Side-chain swaps in a nanobody against a phage coil-containing protein

The starting design was a 115-residue nanobody modelled against a coil-containing protein from an unclassified Caudoviricetes phage. It sat with its CDR2 and CDR3 loops across several target strands and the loops beside them. Every structure and outcome here was computed rather than measured, so anything said about binding is a prediction.

Target sequence: MPGSLVEFAVNGRSFKCAADADGNTMLGGKSNEFSANGDGISGRLIQTVTGWKFSGVNFAIDDDNDDQEFLQNIADGGRFVPMKAVYSDGTVRAGQGNITGDIEVSSMNGTAPLTLEGPGKFQKQ

Starting nanobody: QLQLVESGGGLVQAGGSMRLSCAASRNISNYIVGWHRQAPGKQRELVAKIGPFLIYYADSVKGRFTISRDNTKNTVYLQMNSLKVEDTAVYYCAADALGPDDIYWGQGTQVTVSS

Predicted starting complex, target first:
Amino acid sequence: MPGSLVEFAVNGRSFKCAADADGNTMLGGKSNEFSANGDGISGRLIQTVTGWKFSGVNFAIDDDNDDQEFLQNIADGGRFVPMKAVYSDGTVRAGQGNITGDIEVSSMNGTAPLTLEGPGKFQKQ
Amino acid sequence: QLQLVESGGGLVQAGGSMRLSCAASRNISNYIVGWHRQAPGKQRELVAKIGPFLIYYADSVKGRFTISRDNTKNTVYLQMNSLKVEDTAVYYCAADALGPDDIYWGQGTQVTVSS
């Protein structure tokens, strides 16, 4: 991994991400599946288009800034919004998307594990 | 529109020091602000970035360069120590609010390190 994820911006609001989060990232593009022909000696690749996805990203939630309500309003809107990821090596990636799944905030830890996804690729800027 | 004005560049002897400034036309305390440089014939490269949750240095400048900010003056600095001839480049300030707008760039300032 080039660097760890340190910050994620949702529609222009930035959130600190937990440094030790064990999230997974799909940058988007195409996925190949091999399909063998019945002759036993040939086959083809079947391509499907995939979107980008970040799963298991722990967002630091600040109740004094109404972060939970902000995120819920984004999710409720049901539209793609600008998303940016900032990494410890200074890389910034960007795309359009929204939060998927439920938004659950731990009042003890002040964090929310989020899944974010959208169409196309999540590209370096 | 955010405007960025770089200053502080010029000619310096190898081993010397220089401080670059990037003054913003408004508050940038929540922005990711970086210094990039481009030497003749080379691609622009990231030198350092500073943000609310990030300080980053390229390997080539670690221990010699320090990025800092003064939010009361809306200014980001790059202190460059132990300068080498290979640090010669045009240095650009860039700021990203991490919103829908593009990244804002300054005009650049020339740094020339002579041996």

Numbering runs sequentially along each chain, not by an antibody scheme. In CDR2, K49 hydrogen-bonded to the backbone of target G90, F53 lay against target E7 and K16, L54 met target S88, and Y56 covered target D89 and G90. In CDR3, D96 formed a salt bridge with target K84, and the G99 backbone hydrogen-bonded to the same lysine. L98 rested on target A9, K84 and V86, and P100 on target P82. Each mutant was built on and compared with the current lead, initially this design.

1. D96K in CDR3 ranked far lower than the start. The aspartate had paired with target K84, and with lysine in its place the nanobody could not be positioned reliably. Repulsion between two positive side chains was a likely cause.

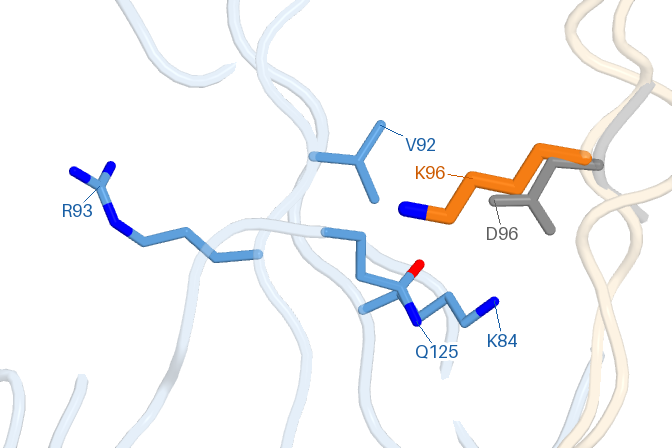
D96K laid onto the earlier design's pose, with the old side chain gray, the new one orange, and target K84, V92, R93 and Q125 blue. In every panel, a dashed line is a polar contact in that particular model; the text counts only contacts that most of the models share.

2. Y56L in CDR2 gave a predicted loss. Tyrosine had covered target D89 and G90, whereas the leucine mutant had no dependable placement. Glycine leaves its backbone exposed, and a flat ring probably suited that surface better than a branched side chain.

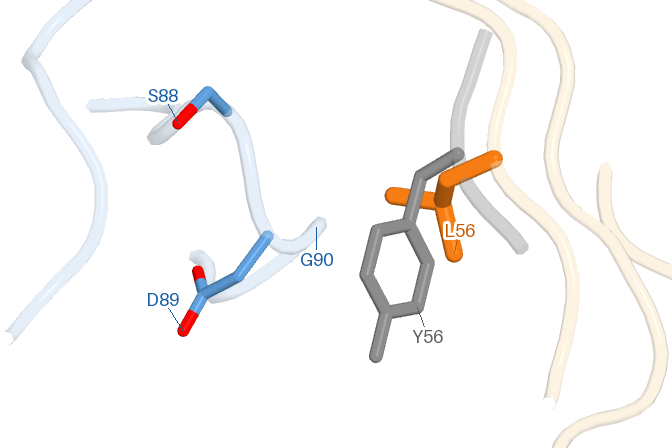
Y56L with target S88, D89 and G90.

3. P52R in CDR2, together with A97D and G99A in CDR3, ranked higher and became the current lead. P52 had only grazed target E7, while R52 lay against target S14 and hydrogen-bonded to its backbone. Position 97 lost a faint contact with target G12, and position 99 traded its backbone bond to target K84 for glancing contacts with N11, G12 and P82. Elsewhere, I32 reached target V86 as L98 left it, L54 reached target V6, and the F53 backbone bonded to target E7. A better-seated CDR2 was plausible, but this mutant could not assign credit to any one swap.

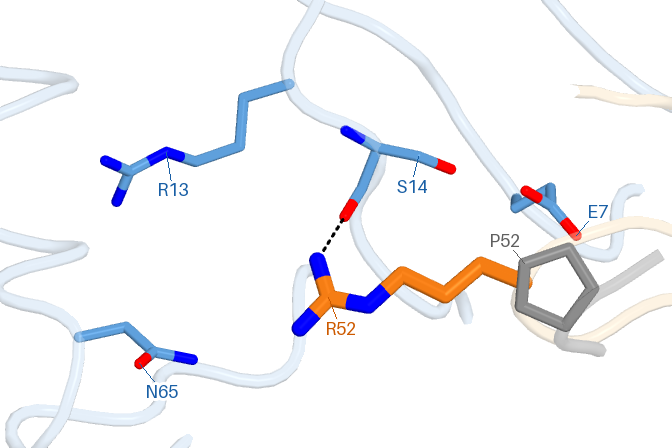
P52R with target E7, R13, S14 and N65.

4. The predicted effect of G51R in CDR2 was strongly negative. Glycine had scarcely reached target E7, and the arginine mutant yielded no trustworthy complex. The position may have lacked room for a long side chain, or the loop may have needed glycine's flexibility.

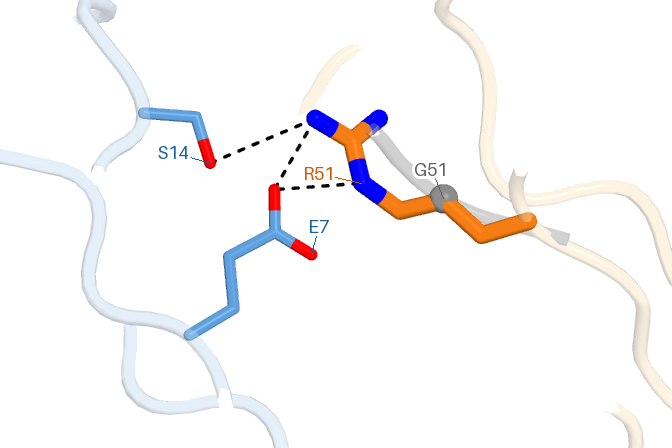
G51R with target E7 and S14.

5. L98I in CDR3 was expected to hurt. Isoleucine kept leucine's contacts with target A9 and K84 and added G12, while a hydrogen bond to target Q125 passed from binder D96 to D101. These contacts did not explain the loss.

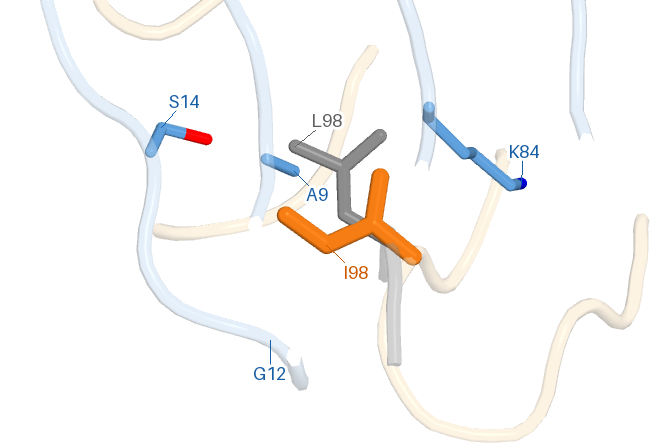
L98I with target A9, G12, S14 and K84.

6. R52N in CDR2 ranked lower. Asparagine still touched target S14 and made a backbone hydrogen bond to target E7, but arginine's bond to the S14 backbone was gone. F53, D97 and L98 gained contacts with target S14, K84 and G12, respectively, while D96 let go of target Q125 and L98 of target K84. Arginine's longer reach may have mattered, although much else shifted too.

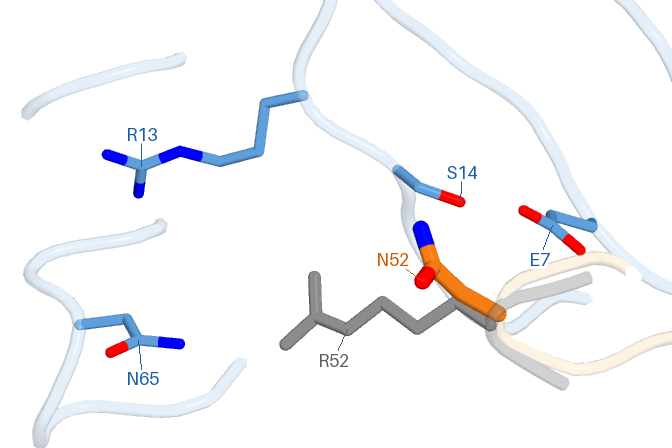
R52N with target E7, R13, S14 and N65.

7. Y56N in CDR2 brought a large predicted loss. With the ring over target D89 and G90 removed, no convincing complex emerged. Small, polar asparagine presumably replaced even less of tyrosine's broad surface than leucine had.

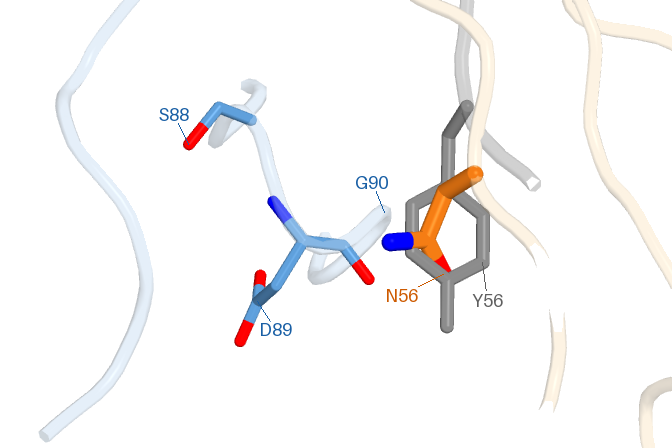
Y56N with target S88, D89 and G90.

8. D97A in CDR3 gave a predicted gain, so the current lead now carried the original alanine alongside R52 and A99. Neither residue at 97 held a lasting contact with the target, but binder D96 now leaned on target K84, and A99 on target N11 and P82. The benefit seemed indirect, perhaps because removing a negative charge beside D96 let the loop settle.

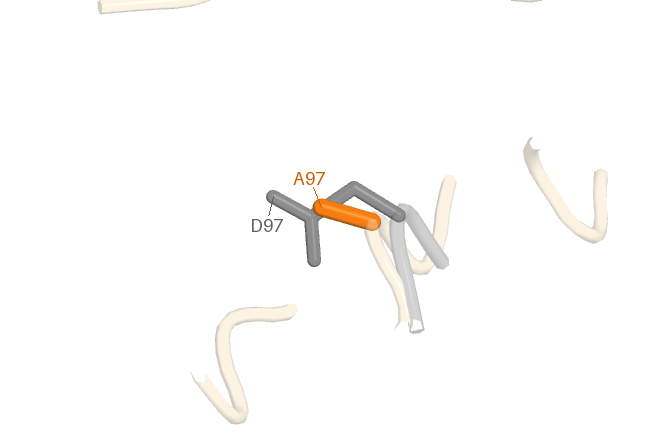
D97A, with no target residue close enough to be drawn.

9. For D101Y in CDR3, the predicted effect was negative. Aspartate had rested against target K84 and formed a salt bridge with it. Tyrosine spread over target P82, K84, A94, G95 and Q96 and hydrogen-bonded to the backbones of M83, G95 and Q96, while binder D96 stopped leaning on K84. The wider footprint apparently did not compensate for the lost charge pair.

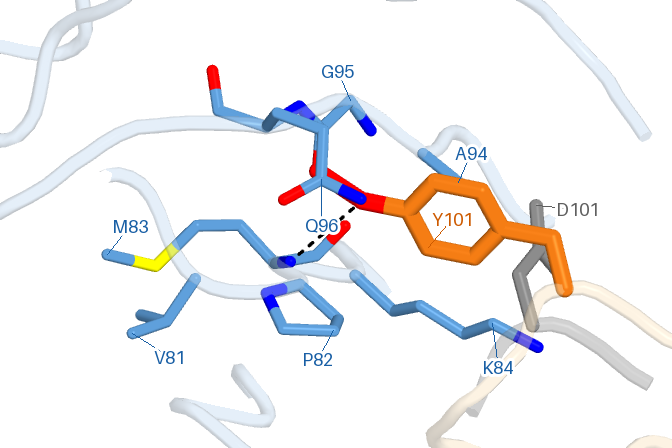
D101Y with target V81, P82, M83, K84, A94, G95 and Q96.

10. F53V in CDR2 ranked far lower. Valine kept the backbone bond to target E7 and the contacts with E7 and K16, but no longer reached target F15. Binder D101 also stopped resting against target K84. The larger aromatic side chain was probably needed to span this patch of strands.

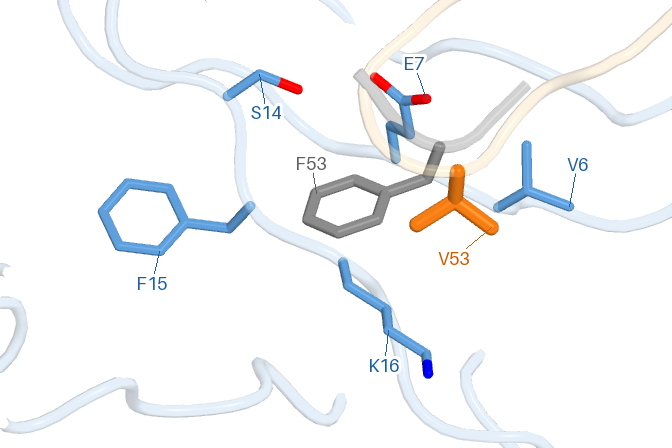
F53V with target V6, E7, S14, F15 and K16.

11. P100S in CDR3 was expected to help, and it joined the current lead. By this stage proline had no persistent target contact, whereas the backbones of both S100 and A97 now hydrogen-bonded to target K84. In exchange, D96 and L98 lost close contact with that lysine, though the D96 salt bridge remained, and A99 drew away from target N11. Removing proline's rigid ring may have let the loop turn its backbone toward K84.

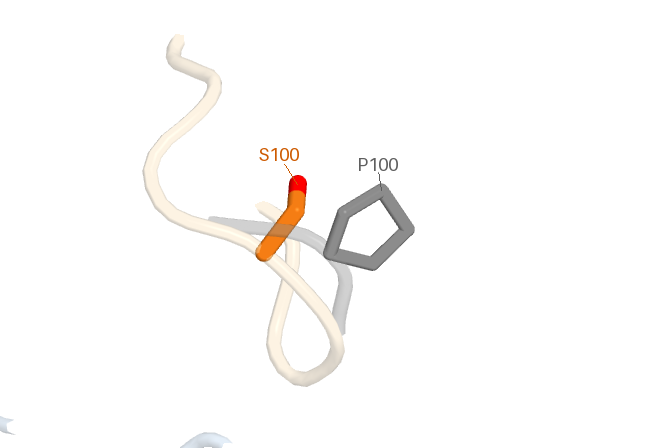
P100S, with no target residue close enough to be drawn.

12. K49E in CDR2, combined with D96H and S100F in CDR3, produced a large predicted loss. K49 had bonded to target G90, D96 to target K84 and Q125, and the S100 backbone to target K84. The mutant could not be placed with any certainty. A reversed charge, a removed acid or added bulk could each have contributed, and their effects could not be separated.

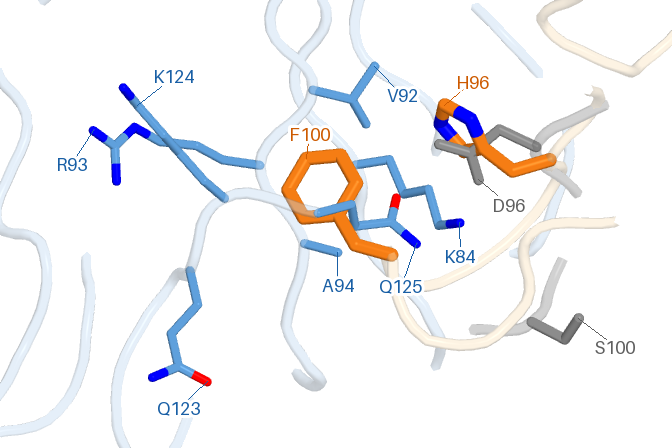
S100F and D96H laid onto the earlier design's pose, with target K84, V92, R93, A94, Q123, K124 and Q125.

13. I103N in CDR3 ranked about level, leaving the current lead unchanged. Asparagine gave up isoleucine's contact with target Q125, and D96 lost both its salt bridge to target K84 and its hydrogen bond to Q125, while F53 gained target S14. The lost contacts seemed dispensable here, which suggested that D96K had suffered from more than a missing salt bridge.

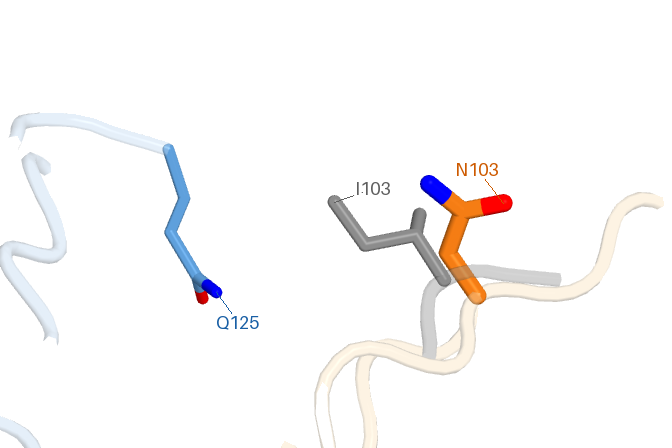
I103N with target Q125.

14. Y56R in CDR2 was expected to hurt badly. As with the other replacements for the ring over target D89 and G90, the model found no reliable arrangement. Arginine might have paired with acidic D89, but the site appeared to favor tyrosine's shape over an opposite charge.

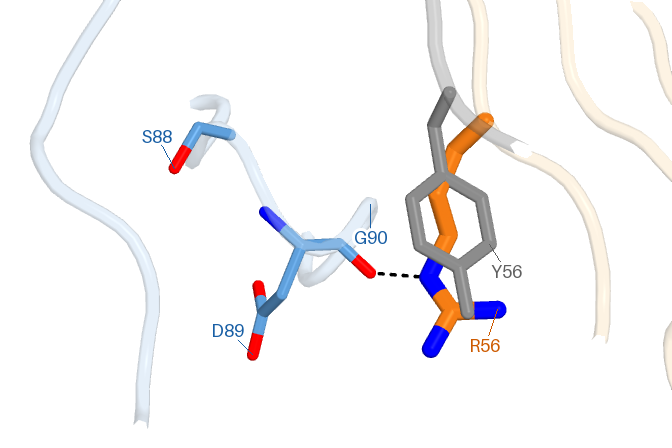
Y56R with target S88, D89 and G90.

15. L54Q in CDR2 had a strongly negative predicted effect. Leucine had nestled among target V6, V86 and S88, while glutamine kept only V6. Binder positions 52, 53 and 54 all lost their backbone bonds to target E7, and I32 left target V86. New contacts from L46, F53 and D96 to target G90, S14 and K84, respectively, did not compensate. A polar amide probably fitted poorly by the two valines and unseated the loop.

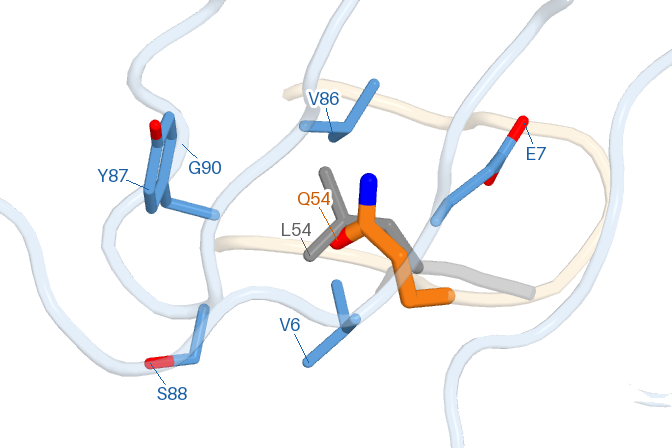
L54Q with target V6, E7, V86, Y87, S88 and G90.

16. F53V in CDR2, with A99F and I103L in CDR3, ranked far lower. V53 again missed target F15, F99 only brushed target G12 and P82 as alanine had, and L103 loosened the contact with target Q125. L98 gained a backbone bond to target G12, but L54 lost target V6 and D96 its bond to Q125. F53V had caused a large predicted loss alone and could have accounted for this one, leaving the other swaps unjudged.

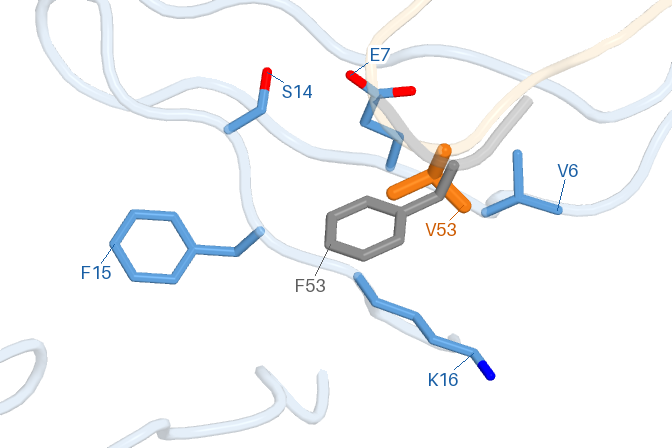
F53V with target V6, E7, S14, F15 and K16.

The best design overall was mutant 11, which differed from the start by P52R, G99A and P100S. It ranked far higher than the start, and its interface was predicted with confidence.

Final nanobody: QLQLVESGGGLVQAGGSMRLSCAASRNISNYIVGWHRQAPGKQRELVAKIGRFLIYYADSVKGRFTISRDNTKNTVYLQMNSLKVEDTAVYYCAADALASDDIYWGQGTQVTVSS

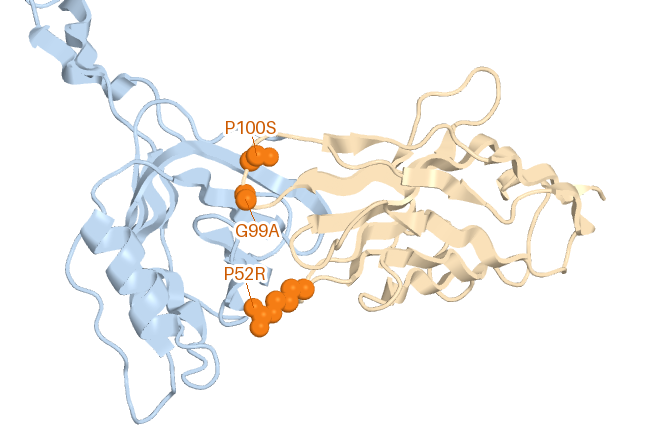
The whole final complex, with the target pale blue, the binder pale orange, and side chains that differ from the start as orange spheres.

For this target, the predictions favored a CDR2 whose backbone at positions 52 to 54 hydrogen-bonded to target E7. The preferred side chains were a long arginine at 52 reaching target S14, an aromatic ring at 53 extending to target F15, a hydrophobic leucine at 54 against target V6 and V86, and tyrosine at 56 over target D89 and G90. I32 and K49 supported this patch at target V86 and G90, though neither was tested alone.

In CDR3, the predictions favored surrounding target K84 with acidic side chains at 96 and 101 and backbone hydrogen bonds from 97 and 100. Alanine was preferred to aspartate at 97, leucine to isoleucine at 98, and serine to proline at 100, while 103 tolerated asparagine. The changes they argued against most strongly were a positive charge at 96, a bulky residue at 51, a small one at 53, a polar one at 54, and a polar or charged replacement for the ring at 56.